The surface this binder covers is a mostly helical face of an HPt domain-containing protein from Opitutae: a hydrophobic patch with charged and polar residues around its rim and a short loop to one side. The binder is a 93-residue helical minibinder.

Target sequence: MSSLDIEHVETVVESQVKELLDQPGGEATLYHRLHGIFISEGPDLIGELRRLLPEGERSEIHDMFHNIKGSSAAMGAKRINELAAYAVQVCREDGDLEQLTELPDRIEAEYSQYDSETQRFL

Starting design: MKELIKDLEELAEHLKKKPSKRAKQAAELLEDIIEDAKKRGIKESHLMQAAALLIQFGNGSGGKEEIKKKLEYIKSFVSDKTKKRIDEIEKDL

A model of the two together, with the target as the first chain:
């Protein structure tokens, strides 16, 4: 059984998004800004992961996935969060980094899915 | 960045007005993090992450260990001054 099976995991934790929407200054204003930052950062993070995974240091790879884990947790992007958490664990437990080679593509796809499913909150 | 800081300053004022102890603690910590962003150049994505986590903290979500994990994560990208405020909050949990 693959530890990366996220088919059962929701893409968006709606309760977390609604907490962000309930803030002052207009119901979508803060979330809209945070959403923009989150989505616009995705391509840069994925590009850097693709550069680092073949030859980079374990600590740098760890830090990149840790950042993705933190931002996805903040935005209620559950599938991204679980993929990144797996990667962080592999890095911390001296696991084989080859286990991470498909994650940039998988996380990139999940950024697109999150963006699609959250449009109605903008 | 300037637009996010403006939004977060408004969020901090909103949290200060709430009656709960956690909301007031969240507001104070958020103000320190905004100051860090203005002085030291916190990445916009880290400021985003801090804001979202502090909203959750201020709402009183989760148990003591979950709260501590959220606060410890924030410590990874803030100033030493702000880390000390986090330490004070954690002792008060």
């Amino acid at each position: 059984m693959s530890s990366l099976d996220i088919e059962h995991v929701e893409t968006v934790v709606e309760s977390q998004v609604k907490e962000l929407l309930d803030q002052p200054g207009g119901e979508a204003t803060l979330y809209h800004r945070l959403h923009g930052i989150f989505i616009s950062e995705g391509p840069d993070l994925i590009g850097e992961l693709r550069r680092l995974l073949p030859e980079g240091e374990r600590s740098e790879i760890h830090d990149m996935f840790h950042n993705i884990k933190g931002s996805s947790a903040a935005m209620g992007a559950k599938r991204i969060n679980e993929l990144a958490a797996y990667a962080v664990q592999v890095c911390r437990e001296d696991g084989d980094l080859e286990q991470l080679t498909e994650l940039p593509d998988r996380i990139e796809a999940e950024y697109s899915q999150y963006d699609s499913e959250t449009q109605r909150f903008l | 960045m300037k637009e996010l800081i403006k939004d977060l300053e408004e969020l901090a004022e909103h949290l200060k007005k709430k009656p709960s102890k956690r909301a007031k603690q969240a507001a104070e910590l958020l103000e320190d993090i905004i100051e860090d962003a203005k002085k030291r150049g916190i990445k916009e994505s880290h400021l985003m992450q801090a804001a979202a986590l502090l909203i959750q903290f201020g709402n009183g979500s989760g148990g003591k260990e979950e709260i501590k994990k959220k606060l410890e994560y924030i410590k990874s990208f803030v100033s030493d001054k702000t880390k000390k405020r986090i330490d004070e909050i954690e002792k008060d949990l």

All structures and outcomes here are computed, not measured, so real binding may differ. Each candidate mutates the running best, which begins as the starting design.

## Candidate 1: M48E + Q49Y

Predicted affinity class for M48E + Q49Y: severely compromised. Met48, on binder helix 3, lies against target Leu34, Ile37, Phe38, Ser71 and Met75. Glu48 keeps only the first two and pairs with target Arg33. Tyr49 gives up a hydrogen bond to target Asn67 and moves onto the vacated patch. The pose shifts, and helix 1 loses its packing against Arg33.

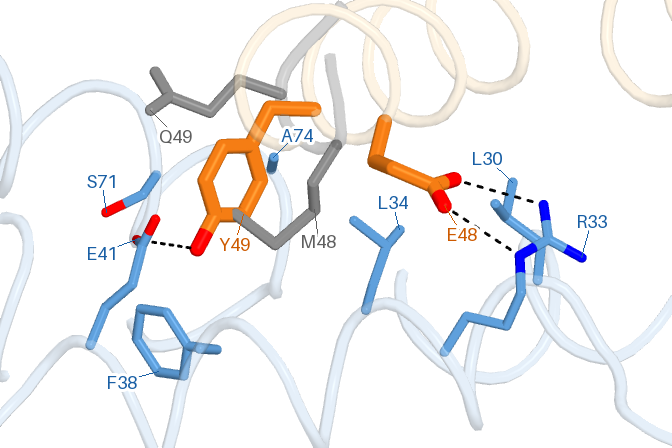
M48E + Q49Y near target Arg33, Leu34, Phe38 and Glu41, with old side chains gray, new ones orange and target residues blue. Here and below, any dashes link polar atoms that lie close in one sampled model; only those that persist from model to model count as bonds in the text.

## Candidate 2: E10Y + Q49I

If I had to sum up the prediction for E10Y + Q49I in a word, it'd be worse. Tyr10 reaches target Pro24, but Ile49 loses glutamine's hydrogen bonds to target Asn67 and the Ser71 backbone. I suspect those bonds matter more, though the two mutations aren't separated.

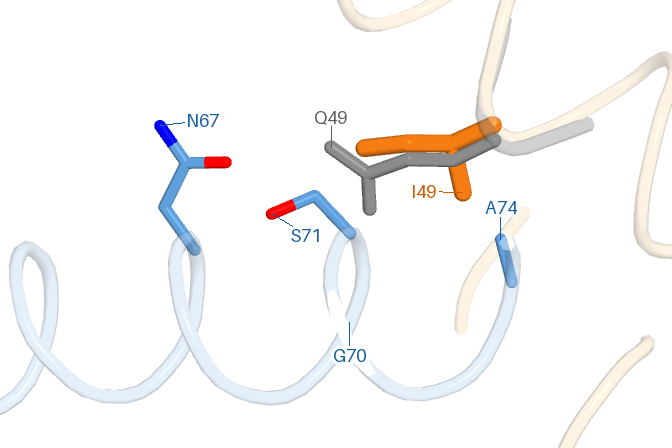
Q49I beside target Asn67, Gly70, Ser71 and Ala74.

## Candidate 3: M48R

It seems that M48R, placed in the running best, is very unfavorable to predicted binding. No reliable pose emerges, so there are no new contacts to read. Presumably the greasy patch that holds methionine accommodates a charge poorly.

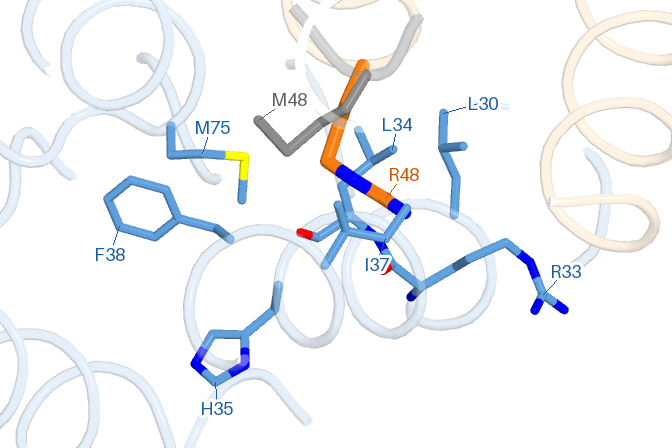
M48R overlaid on the earlier pose, among target Leu34, Ile37, Phe38 and Met75.

## Candidate 4: L4Y

The L4Y mutant is expected to bind less avidly than the running best. Leu4, on helix 1, rests against target Arg33 and Ile37, whereas tyrosine only grazes Arg33. Binder Met48 also loses target Ser71 and Met75, suggesting that the larger ring unsettles the fit nearby.

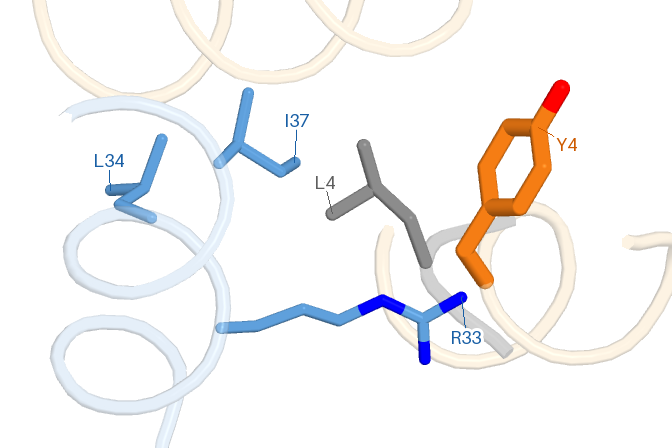
L4Y beside target Arg33, Leu34 and Ile37.

## Candidate 5: E3G + L8K

Here E3G + L8K is examined. Predicted binding is greatly diminished. Gly3 forfeits the salt bridge to target Arg33, and binder Leu4 and Asp7 stop packing there too. Lys8, like leucine, only skims target Leu30. Flexible glycine and a charge replacing leucine could each destabilize helix 1.

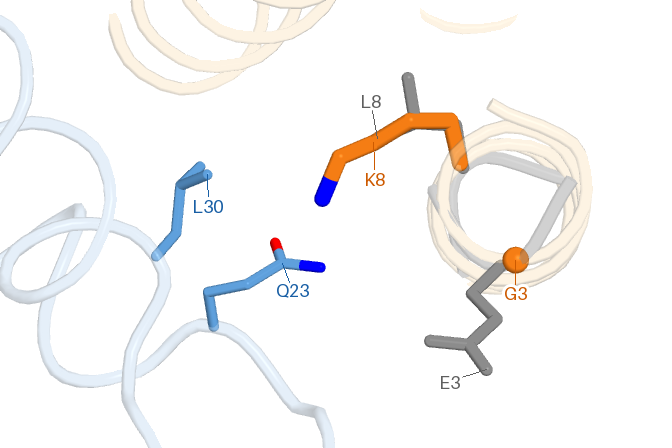
E3G + L8K with target Gln23 and Leu30, the old binder overlaid on the new pose.

## Candidate 6: I55F + Y73L

The modeled complex suggests that I55F + Y73L loosens binding considerably. Ile55 touches target Gln23, while Phe55 also spreads over Glu19, Leu20, Asp22 and Leu30. On helix 4, Leu73 keeps target Gly70 but loses His66. Either mutation could be responsible, and phenylalanine's broader footprint evidently guarantees nothing.

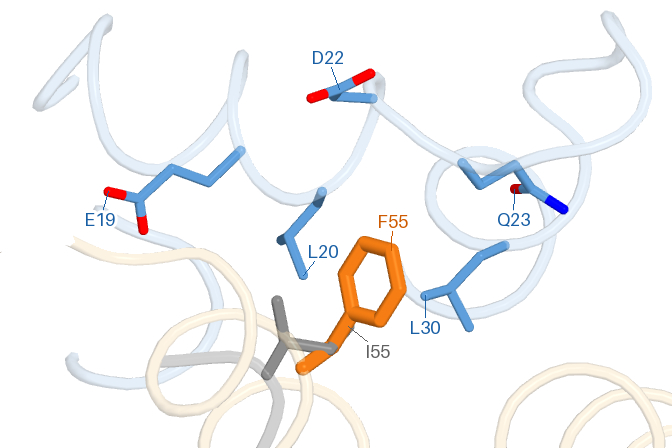
I55F among target Glu19, Leu20, Asp22, Gln23 and Leu30.

## Candidate 7: S45L

Predicted affinity class for S45L: improved. Binder Ser45, on helix 3, hydrogen-bonds to target Glu41. Leucine trades that bond for packing against Ile37, Glu41 and the target's own Leu45. Covering nonpolar surface probably pays more than the polar contact does. S45L joins the running best.

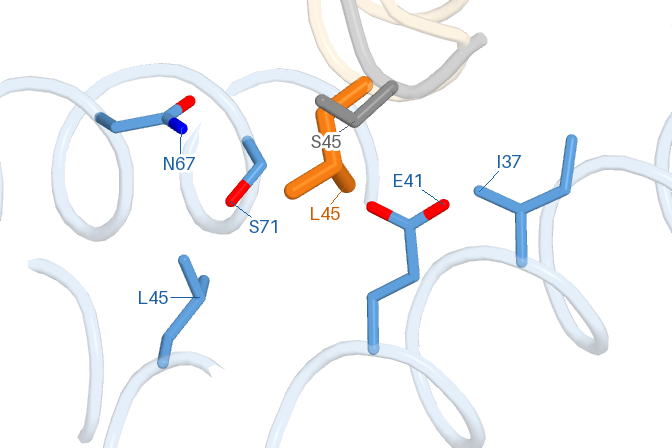
S45L beside target Ile37, Glu41 and Leu45.

## Candidate 8: E10I

In a word, the prediction for E10I is better. Glu10, on helix 1, has no stable partner, while isoleucine settles against Pro24 in the target's loop. Proline's nonpolar ring plausibly suits a hydrophobic neighbor. Tyrosine reaches it too in candidate 2, but Q49I clouds that comparison. E10I is carried forward.

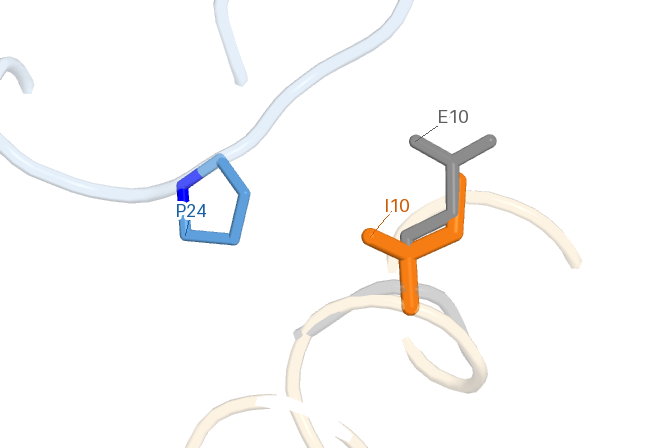
E10I beside target Pro24.

## Candidate 9: M48K + Y73F

It seems that M48K + Y73F is strongly unfavorable to modeled binding. The binder can no longer be placed with confidence. Lysine is my suspect, since it puts a charge where methionine meets target Leu34, Phe38 and Met75, echoing M48R.

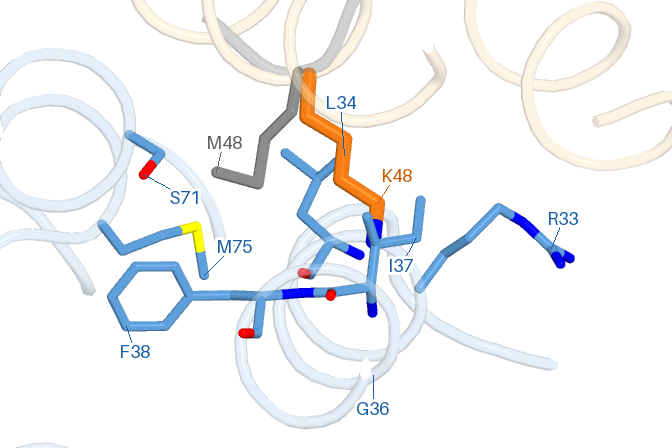
M48K overlaid on the earlier pose, near target Leu34, Phe38 and Met75.

## Candidate 10: Q56R + G58A

The Q56R + G58A mutant is predicted to bind more avidly than the running best. Gln56, on helix 3, merely brushes target Glu19. Arginine forms a salt bridge with it and hydrogen-bonds to the target backbone at Gln16, Ala73 and Ala74, a good use of its reach and multiple donors. Binder Ile55 and Asn59 lose their contacts with Glu19. Position 58 has no steady target contact either way, but alanine may stabilize the helix, so the credit can't be divided. Both mutations stay.

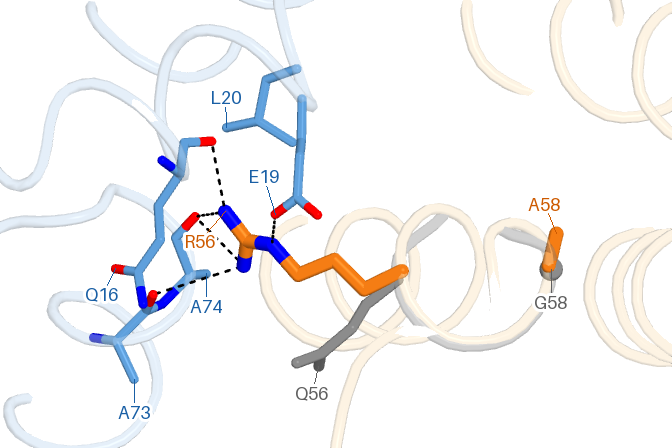
Q56R + G58A with target Gln16, Glu19, Ala73 and Ala74.

## Candidate 11: E3R + L45F

Here we have E3R + L45F, and computed binding is diminished. Arg3 replaces the salt bridge to target Arg33 with two neighboring positive charges. Phe45 leaves target Ile37 and picks up Asn67 and Ser71. Repulsion is a likely cost, though the ring may contribute.

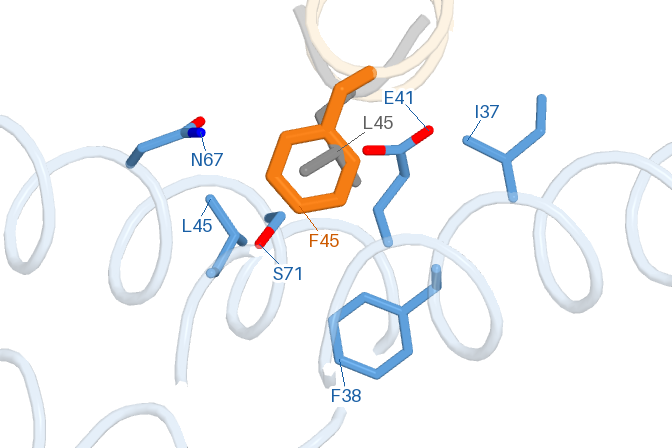
L45F among target Ile37, Glu41, Leu45, Asn67 and Ser71.

## Candidate 12: Q49N + I55T

The modeled complex suggests that Q49N + I55T loosens binding. Asn49, a carbon shorter than glutamine, keeps target Ser71 but loses Gly70 and the Asn67 hydrogen bond. Thr55 retains target Gln23 and adds Leu20. Lost reach at 49 is one plausible cause, but contacts also rearrange elsewhere.

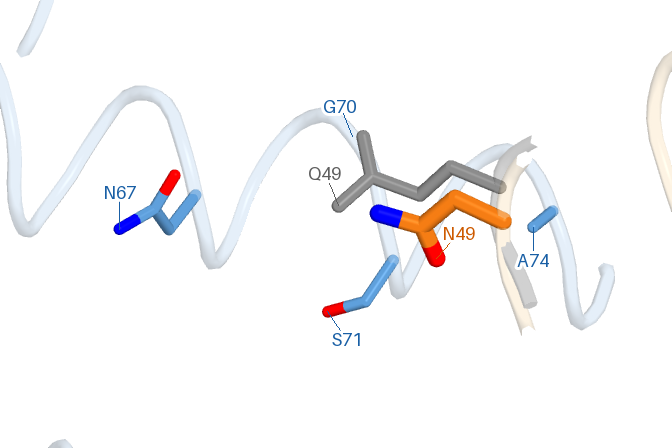
Q49N beside target Asn67, Gly70 and Ser71.

## Candidate 13: Y73F

Predicted affinity class for Y73F: essentially unaltered. Either ring leans on target His66, so the hydroxyl looks dispensable, which further implicates lysine in candidate 9. Binder His46 takes over from Gln49 in bonding to target Asn67. The running best keeps tyrosine.

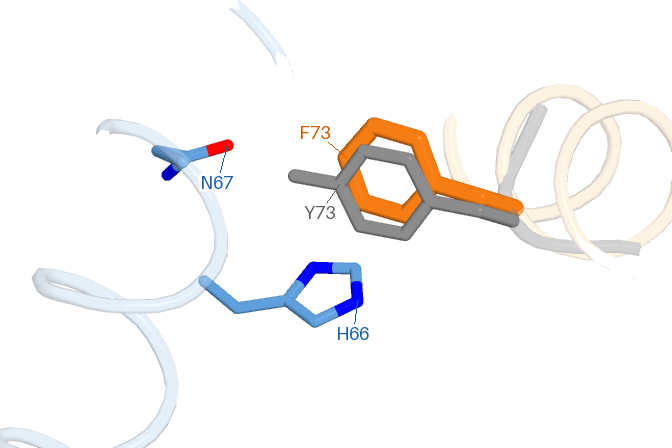
Y73F beside target His66 and Asn67.

## Candidate 14: G62A + K69E

If I had to sum up G62A + K69E as modeled, I'd say better. Neither loop position 62 nor helix 4 position 69 holds a target contact, before or after. Binder Asn59 regains its hydrogen bond to target Glu19, hinting at an indirect effect, but the contacts don't settle the cause. Both are carried forward.

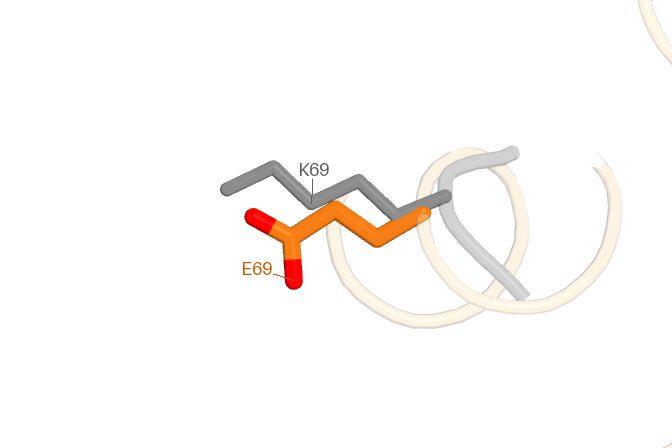
K69E, with no target residue near enough to draw.

## Candidate 15: K70R

It seems that K70R is inconsequential for predicted binding. Lysine, on helix 4, only grazes target Ala73, and arginine grazes Ala73 and Ala74. Binder Arg56 loses its backbone bonds to both, with no evident net penalty. Lys70 stays.

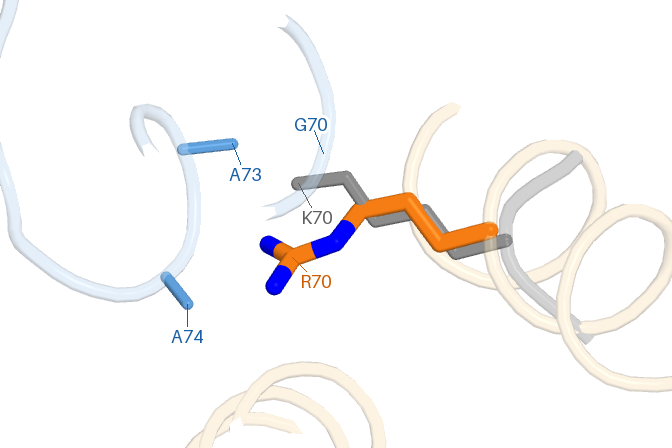
K70R near target Gly70, Ala73 and Ala74.

## Candidate 16: S61P

The S61P mutant is expected to bind less avidly than the running best. Ser61, in a binder loop, hydrogen-bonds to target Glu19, which proline cannot do. Binder Arg56 also loses its bonds to target Ala73 and Ala74, but K70R tolerates that, so the missing Glu19 bond or a constrained loop is the likelier cause.

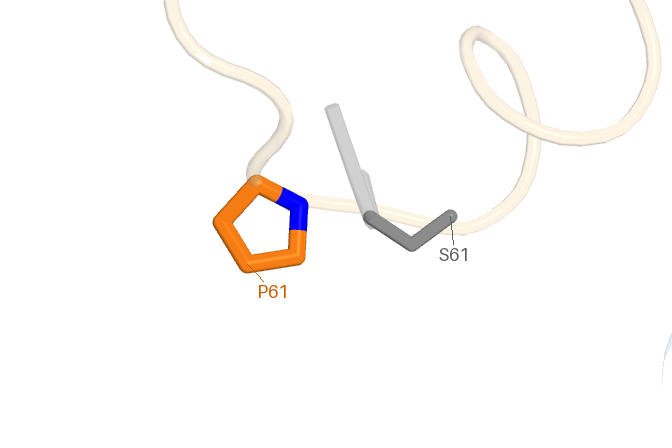
S61P, with the old binder overlaid on the new pose and no target residue near enough to draw.

## Candidate 17: S61T + D80E

Here S61T + D80E is examined. Predicted binding is about the same. Threonine preserves the hydrogen bond to target Glu19 and adds some packing against it, while position 80, on helix 5, has no stable target contact with either acid. Neither mutation is kept.

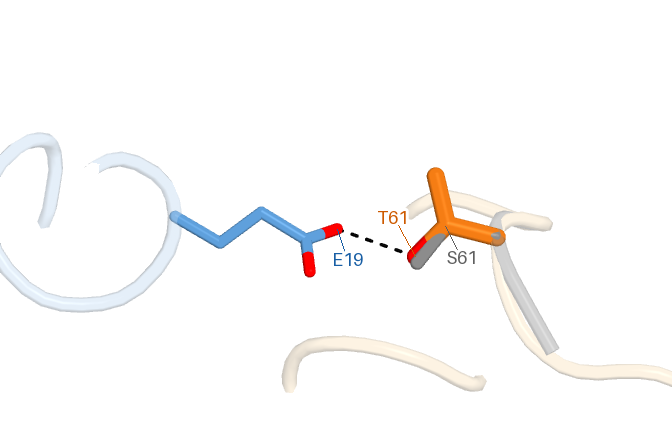
S61T beside target Glu19.

## Candidate 18: S61T

The modeled complex suggests that S61T alone leaves binding essentially unchanged. Threonine again bonds to and rests against target Glu19. The hydroxyl appears to be what counts, with the extra methyl adding little. Ser61 stays.

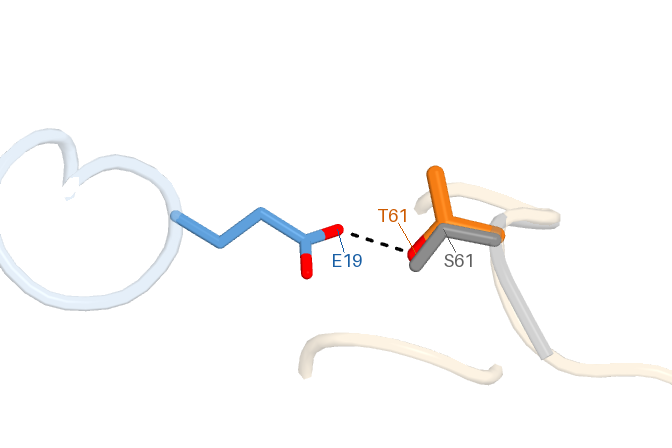
S61T as a single mutation, beside target Glu19.

## The overall best and what the target wants

The overall best carries E10I + S45L + Q56R + G58A + G62A + K69E. It is predicted to bind far better than the starting design, with a confidently modeled interface.

Final design: MKELIKDLEILAEHLKKKPSKRAKQAAELLEDIIEDAKKRGIKELHLMQAAALLIRFANGSAGKEEIKEKLEYIKSFVSDKTKKRIDEIEKDL

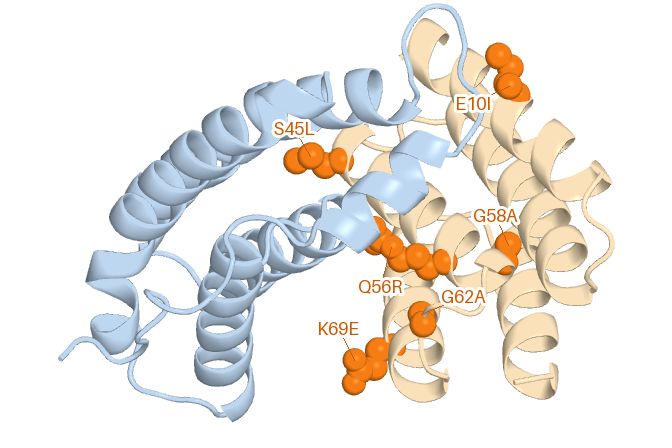
The final complex, with the target pale blue, the binder pale orange and side chains that differ from the start as orange spheres.

The predictions favor a hydrophobic center on binder helix 3: Met48 on target Leu34, Ile37, Phe38 and Met75, with leucine at binder position 45 extending the cover. Beside them, Gln49 offers the length and polarity to reach target Asn67.

Around the rim, they favor matching the local chemistry. Target Arg33 suits acids at binder positions 3 and 7 and leucine at 4. Target Pro24 suits a nonpolar residue such as isoleucine at 10, and target His66 accepts tyrosine or phenylalanine at 73. Target Glu19 and the nearby backbone suit arginine at 56, supported by binder Asn59 and a small hydroxyl side chain at 61. Ala58, Ala62 and Glu69 belong to favorable pairs, though their individual roles are unresolved.

Above all, the predictions argue against a charge at binder position 48. They also disfavor tyrosine at 4 and proline at 61. Replacing binder Glu3, Gln49 or Ile55 looks risky too, but that evidence comes only from paired mutations.